Side-chain replacements in a minibinder against a YbjN domain-containing protein

The binder covered a patch of helix and loop on a YbjN domain-containing protein from Methylococcales, a surface where hydrophobic side chains lay among acidic and polar ones. It was a 64-residue minibinder that presented two helices to this patch. All structures and binding outcomes described here were predictions, with no experimental measurement behind them.

Target sequence: MPYLTQLHDNLDKASDQHTALSSVFDEFANFVKDCIQAPSIANHSITAALHLDQGLFTTTFAGRTVSFVFTSSLEKSGNLLGDVKCYLKKNFPDPKQIEFGGFTFDEKGYTNINIPNSNETIHIANDLGTLLMALHFIHESLSI

Starting binder sequence: NSFHFKTKKQIEKARKVIEEMQPSFEKLKKLAQSGDPKIRKAAKDLLEVLIFVSKKRLREIENE

This is the structural model for those sequences.
């Protein structure tokens, strides 16, 4: 049955792509956690918690907890992209998560976000782009 | 202030860390020469962050 063989091959490919994308997200989360410990940032009292087995990384700043939730999603090309959604936790009157942002990335860590007035895309594997991306969404959460 | 790598594997890992961060260092060094004092301060603060993280990563490799 050609369809069964095709489906099996497609799931094997997706599994390999997910593993690569998950590794990029893990590097992103670990880099952010390390960056917020630096003396020039530590005075802002940003804290982080990693739950990488769940594709989850959280930050807490100014009483606001942001969740960076990673999944893999299929694009039109038939390849997976990393998909990060940003949620703000609200506890009152009832607990809920409010989606307020996000971004996508490829296996190399290049995102769908460009530096303003530039063709340069933000890269999220162990560089300035990772820090800027995380701080951007932490700051955006203050307006939600 | 200095690192002592014992194995060829550690040296290669350390080299990779430096190489991957070098473009960000170069970009921030250019911004630190900006005529705008707010940009210079922001670039200096971010350089200190990247230096902090690079040292942390190199220490982790040294202790492997």
């Amino acid at each position: 049955m050609p369809y069964l063989t095709q489906l099996h091959d497609n799931l094997d490919k997706a599994s390999d792509q997910h593993t690569a994308l998950s590794s990029v997200f893990d590097e992103f989360a670990n880099f952010v956690k390390d960056c917020i410990q630096a003396p020039s940032i530590a005075n802002h009292s940003i804290t982080a918690a990693l739950h990488l087995d769940q594709g989850l990384f959280t930050t807490t700043f100014a009483g606001r907890t942001v969740s960076f939730v990673f999944t893999s999603s299929l694009e039109k090309s038939g390849n997976l992209l990393g998909d990060v959604k940003c949620y703000l936790k609200k506890n009152f009157p009832d607990p809920k998560q409010i989606e307020f942002g996000g971004f996508t990335f490829d296996e190399k860590g290049y995102t769908n976000i460009n530096i303003p007035n530039s063709n340069e895309t933000i890269h999220i594997a162990n560089d300035l782009g990772t820090l800027l991306m995380a701080l951007h969404f932490i700051h955006e959460s203050l307006s939600i | 202030n200095s690192f002592h790598f014992k194995t060829k594997k550690q040296i290669e890992k350390a080299r990779k860390v430096i190489e991957e961060m070098q473009p960000s260092f170069e970009k921030l060094k250019k911004l630190a020469q900006s005529g705008d004092p707010k940009i210079r301060k922001a670039a200096k603060d971010l350089l200190e962050v990247l230096i902090f993280v690079s040292k942390k990563r190199l220490r982790e490799i040294e202790n492997e």

On the target, one side of the site comprised a helix bearing Glu27, Phe31, Asp34, Cys35 and Gln37, followed by the loop of Ala38, Pro39 and Ser40. The other comprised the loop of Ala125, Asn126 and Asp127, leading into a helix bearing Leu128 and Leu131. Each step made one replacement in the running best, initially the starting design, and was judged against it.

Step 1. Phe25Ile changed a residue in the binder's first helix that had no persistent contact with the target. Grafting it onto the starting design greatly improved the predicted grip, and the replacement was carried forward. Ile25 had no persistent contact either, so the contacts did not explain the gain. A smaller aliphatic side chain may have suited the binder's own packing.

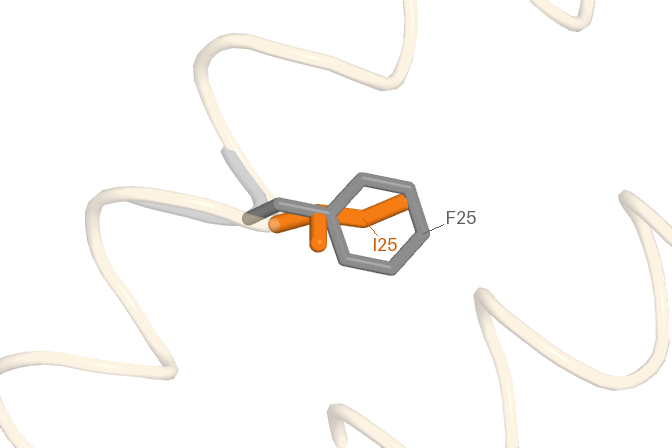
Close-up of Phe25Ile, with the old side chain gray and the new one orange; target residues, blue in these views, were too distant to be drawn. The close-ups each come from a single predicted structure, whose polar contacts are dashed; only those that persist from model to model count as bonds in the text.

Step 2. Glu48Phe replaced a glutamate in the second helix that rested against target Pro39 and hydrogen-bonded to Ser40, including its backbone. The computed verdict was strongly destabilizing for binding, and the variant was set aside. It could not be placed on the target with confidence, leaving its contacts unknown. A bulky, nonpolar ring was probably a poor match for this partly polar loop.

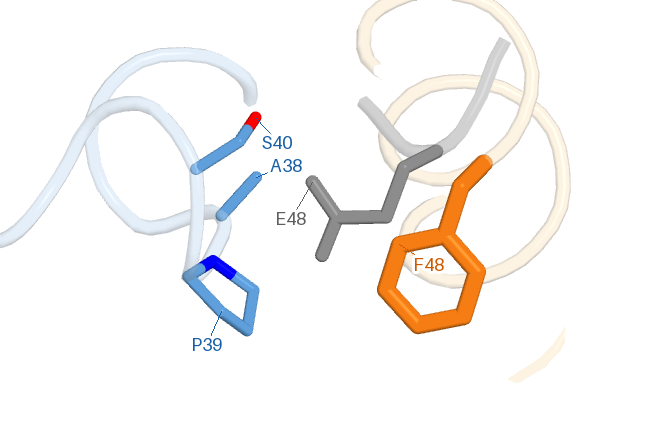
Glu48Phe, with the variant laid onto the earlier design's pose, beside target Ala38, Pro39 and Ser40.

Step 3. Glu48Gln exchanged the same glutamate, the partner of target Pro39 and Ser40, for its neutral amide. With this swapped in, the binder ended up with about the same predicted affinity, and Glu48 stayed. Gln48 only grazed Ser40. Elsewhere, binder Glu20 and Met21 gained hydrogen bonds to the backbone of target Asn126, while binder Leu50 lost contact with target Phe31. The charge at position 48 thus seemed dispensable when size and polarity were preserved.

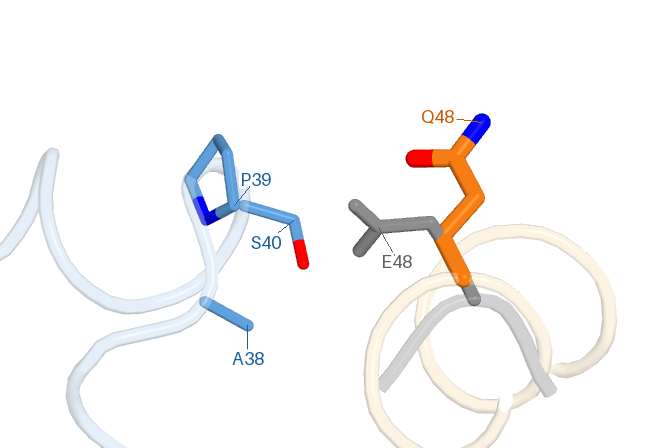
Glu48Gln beside target Ala38, Pro39 and Ser40.

Step 4. Met21Tyr altered a first-helix methionine that lay against target Phe31. Swapping it in left a much weaker predicted binder, and it was not kept. Tyr21 touched both Phe31 and Asn126 of the target, and binder Glu20 also met Asn126. However, binder Ser24 lost its hold on target Leu128, and target Asp34 lost its salt bridge to binder Arg57 while the like-charged binder Glu60 drew near. The rigid ring may have displaced the helices where flexible methionine had fitted.

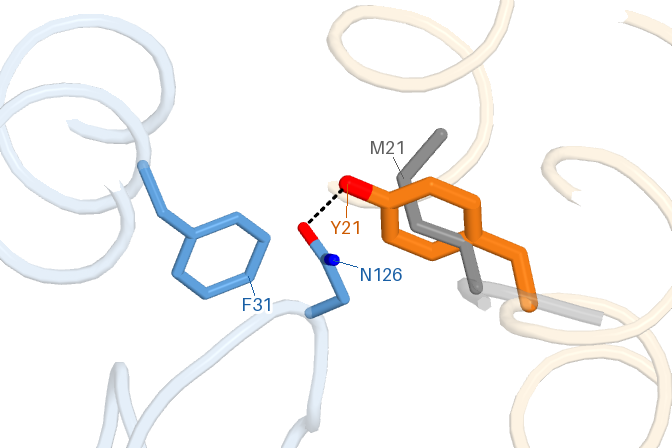
Met21Tyr with target Phe31 and Asn126.

Step 5. Val17Leu lengthened a first-helix side chain that touched target Phe31 and Asn126. The sequence containing it was predicted to bind more loosely, so Val17 remained. Leu17 made no lasting contact with the target, although binder Arg57 now reached Phe31. The compact, branched shape of valine apparently fitted a space that leucine, though also hydrophobic, could not use.

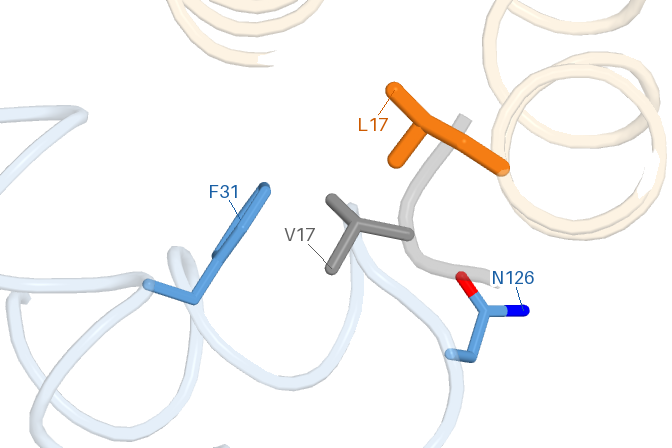
Val17Leu with target Phe31 and Asn126.

Step 6. Met21Phe put a plain aromatic ring in place of the methionine against target Phe31. Grafting it onto the running best loosened the modelled grip, and Met21 was retained. Like tyrosine, Phe21 contacted target Phe31 and Asn126, but without changes elsewhere. Both rings fared worse than methionine, suggesting a preference for a slender, flexible chain, and the hydroxyl of tyrosine may have accounted for its larger penalty.

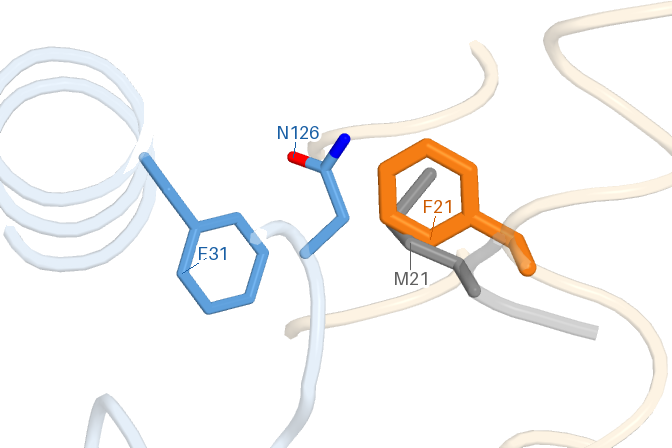
Met21Phe with target Phe31 and Asn126.

Step 7. Ser24Tyr enlarged a first-helix serine that sat against target Leu128 and hydrogen-bonded to its backbone. The change was computed to be strongly destabilizing for binding and was dropped. Tyr24 lay against target Asp127 and Leu128 and hydrogen-bonded to Asp127, but the backbone bond was gone, as was the bond from binder Glu20 to target Asn126. A small hydroxyl side chain probably allowed a close approach that tyrosine prevented.

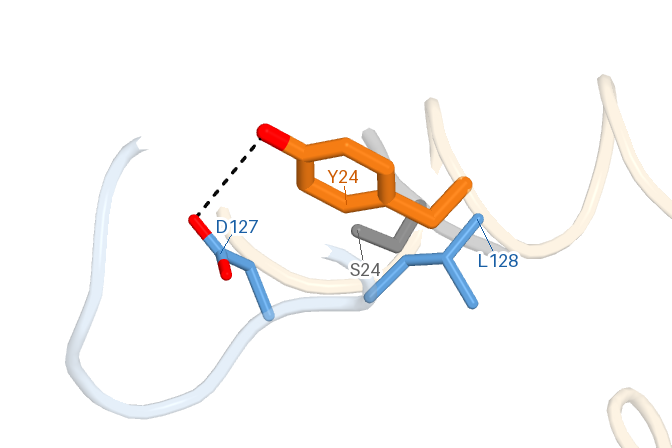
Ser24Tyr beside target Asp127 and Leu128.

Step 8. Lys56His replaced a second-helix lysine that lay along target Asp34, formed a salt bridge with it and hydrogen-bonded to Gln37. With histidine swapped in, the design ended up a far weaker binder in the prediction, and Lys56 stayed. No reliable arrangement of the complex emerged. Histidine, being shorter and mostly uncharged at neutral pH, presumably could not reproduce lysine's pairing with the aspartate.

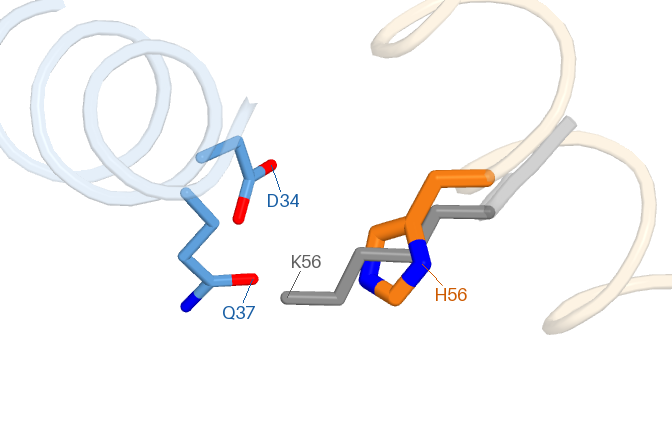
Lys56His with target Asp34 and Gln37.

Step 9. Val53Phe changed a second-helix valine nestled against target Phe31, Asp34 and Cys35. Swapping it in left a design expected to bind far more weakly, and the running best was unchanged. The variant's position on the target was too uncertain for contacts to be assigned. Since valine already sat directly against the target helix, there was probably no room for a phenyl ring.

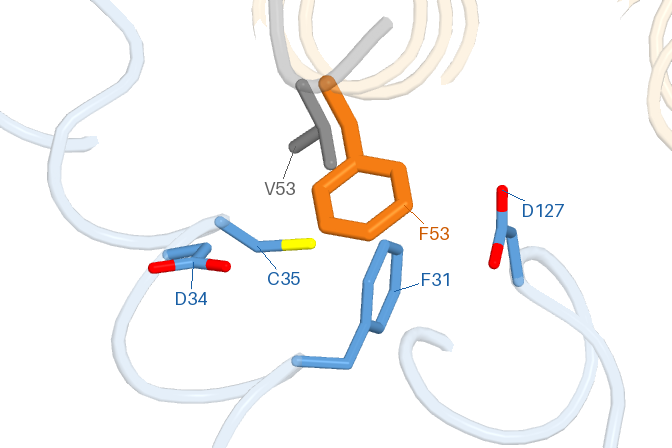
Val53Phe among target Phe31, Asp34, Cys35 and Asp127.

Step 10. Leu50Phe replaced a second-helix leucine that touched target Phe31. The sequence containing it bound more tightly in the prediction and became the running best, now carrying Phe25Ile/Leu50Phe. Phe50 kept the contact with Phe31 and extended to target Asp127 and Leu128, while binder Ser24 gained a hydrogen bond to Asp127. The broad ring appeared to fill space between the two sides of the site, joining their hydrophobic surfaces.

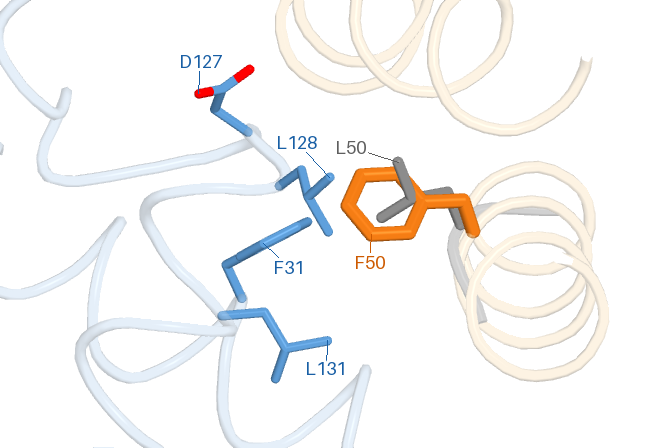
Leu50Phe among target Phe31, Asp127, Leu128 and Leu131.

Step 11. Ser2Asn altered a loop residue near the binder's amino terminus that had no regular partner on the target. Grafting it onto the running best left the predicted grip essentially unchanged, and it was not adopted. Asn2 likewise found no partner, consistent with a polar exchange away from the interface mattering little.

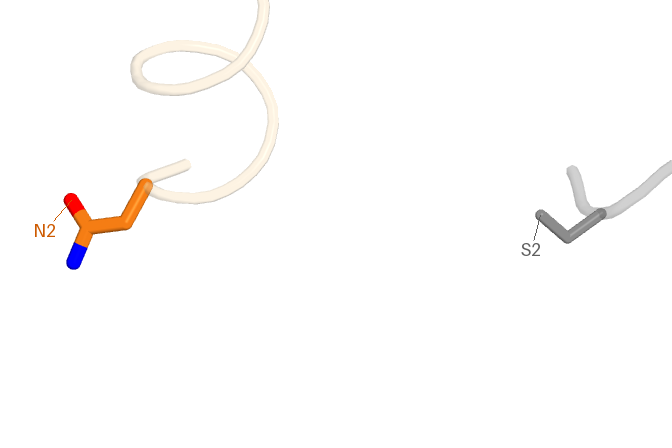
Ser2Asn, with the old binder laid onto the new pose and no target residue near enough to be drawn.

Step 12. Leu31Met changed a leucine in the binder's first helix that did not consistently touch the target. The computed verdict was roughly neutral for binding, and leucine was kept. The methionine also stayed clear of the target, and these similarly sized hydrophobic residues probably served the binder about equally well.

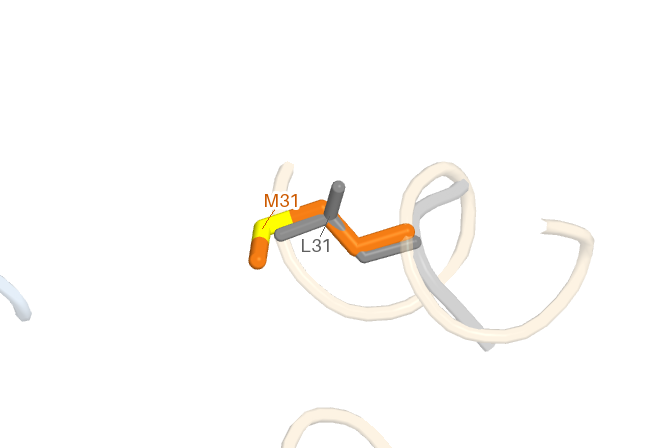
Leu31Met, with no target residue near enough to be drawn.

Step 13. Phe52Tyr added a hydroxyl to a second-helix ring that covered target Gln37, Ala38 and Pro39. With tyrosine swapped in, the design was predicted to bind much like the running best, which retained Phe52. Tyr52 covered the same residues, suggesting that the ring supplied the useful contact and that the hydroxyl was merely tolerated.

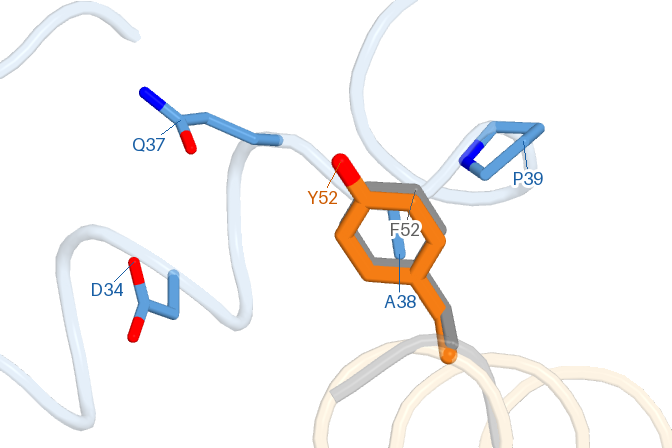
Phe52Tyr beside target Asp34, Gln37, Ala38 and Pro39.

Step 14. Lys27Trp replaced a first-helix lysine that had paired with target Glu120 in the starting design but had no stable contact in the running best. Swapping it in left a weaker predicted binder, and it was discarded. Trp27 only brushed target Leu128. Binder Arg57 gained a hydrogen bond to target Asn126, but binder Val17 left that residue, and target Glu27 lost both its salt bridge to binder Lys16 and its proximity to binder Glu20. The large indole may have shifted the first helix while burying little of itself.

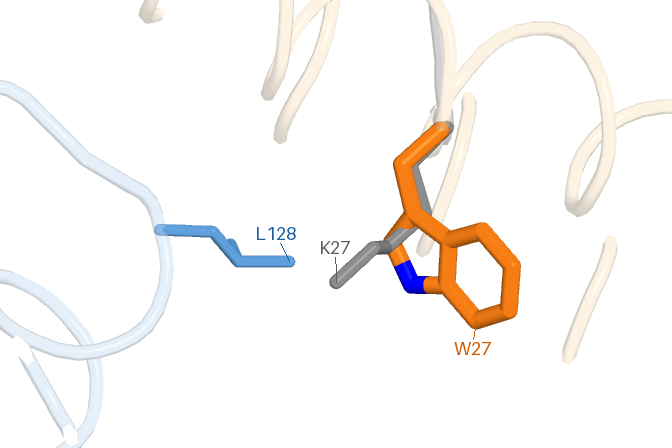
Lys27Trp beside target Leu128.

Step 15. Glu20Gln neutralized a first-helix glutamate that hydrogen-bonded to target Asn126 and lay near the like charge of target Glu27. The sequence containing it bound with about the same computed tightness and was not carried forward. Gln20 kept the hydrogen bond and removed the like-charge pairing, but the salt bridge from binder Lys16 to Glu27 also disappeared. The two electrostatic changes may have cancelled.

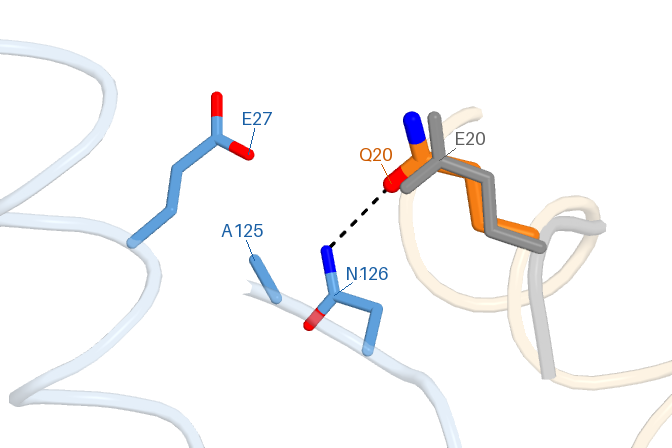
Glu20Gln with target Glu27, Ala125 and Asn126.

Step 16. Ser54Lys placed a positive charge at a second-helix position with no sustained target contact. Grafting it onto the running best improved the predicted grip, and it was kept. Lys54 made no sustained contact itself. Binder Glu20 settled against target Asn126, and both it and binder Met21 gained hydrogen bonds to that residue's backbone. Meanwhile, binder Ser24 lost its bond to target Asp127, and binder Lys56 its packing against target Asp34. The benefit was presumably indirect, perhaps through lysine's greater helix propensity or long-range attraction to the acidic site.

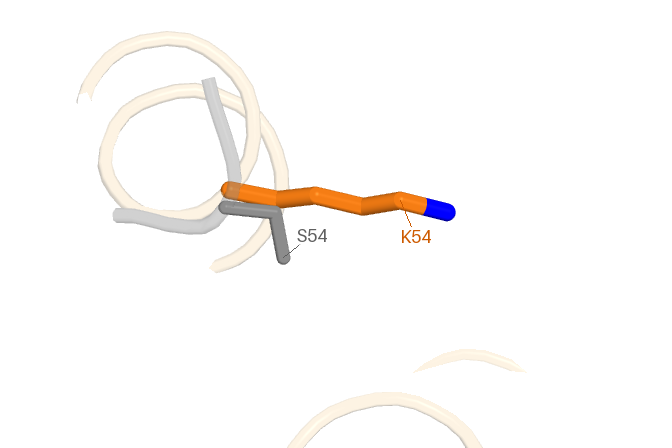
Ser54Lys, with no target residue near enough to be drawn.

Step 17. Leu46Asn put a polar amide in place of a second-helix leucine that leaned on target Leu128. The change was predicted to be destabilizing for binding, so Leu46 stayed. Asn46 still touched Leu128, but the contacts with target Asn126 acquired in step 16 were lost. Those given up in that step returned, and binder Val53 met target Phe31. Setting an amide against a hydrophobic side chain probably cost hydration with little in return.

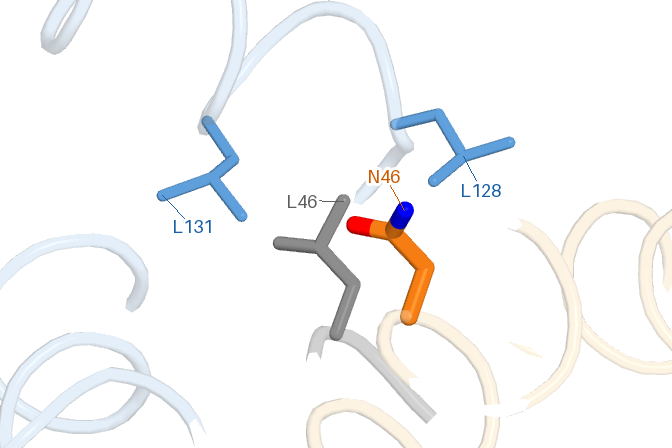
Leu46Asn beside target Leu128 and Leu131.

Step 18. Phe50Ile exchanged the ring spanning target Phe31, Asp127 and Leu128 for a branched aliphatic side chain. With it swapped in, the binder ended up far weaker in predicted affinity, and Phe50 was retained. Ile50 touched Asp127 and Leu128 but not Phe31. Binder Met21 lost its backbone bond to target Asn126, although binder Val53 and Lys56 gained packing against target Phe31 and Asp34, respectively. Of the residues tried here, only phenylalanine reached both sides of the site, which likely explained its advantage.

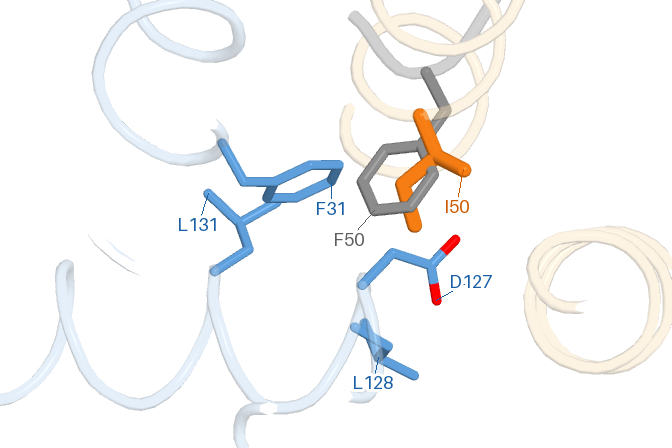
Phe50Ile among target Phe31, Asp127, Leu128 and Leu131.

The best design overall carried Phe25Ile/Leu50Phe/Ser54Lys. It was predicted to bind far better than the starting design, and its interface was modelled with confidence.

Final binder sequence: NSFHFKTKKQIEKARKVIEEMQPSIEKLKKLAQSGDPKIRKAAKDLLEVFIFVKKKRLREIENE

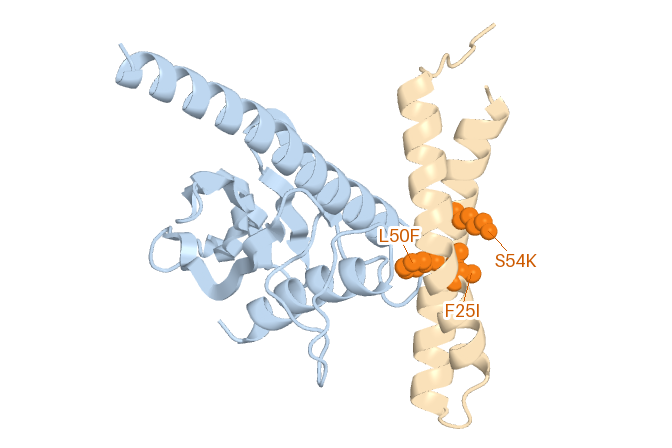
The final complex, with the target pale blue, the binder pale orange and the side chains of Phe25Ile/Leu50Phe/Ser54Lys as orange spheres.

Taken together, the predictions favored a closely fitted hydrophobic center over target Phe31 and Leu128. On the binder, this meant an aromatic ring at position 50 to span both, flexible methionine at 21, leucine at 46, and compact valines at 17 and 53. Binder Leu28 and Val49 added packing but were not varied, and either phenylalanine or tyrosine at 52 covered target Gln37 to Pro39.

Around this center, the predictions favored a small serine at binder position 24 to bond with the backbone of target Leu128, and a long, positive side chain at 56 to pair with target Asp34 alongside binder Arg57. Glutamate or glutamine served at binder positions 20 and 48, while isoleucine at 25 and lysine at 54 helped without steady contact. The replacements to avoid were the aromatic ones tried at 21, 24, 27, 48 and 53, together with leucine at 17, asparagine at 46, isoleucine at 50 and histidine at 56.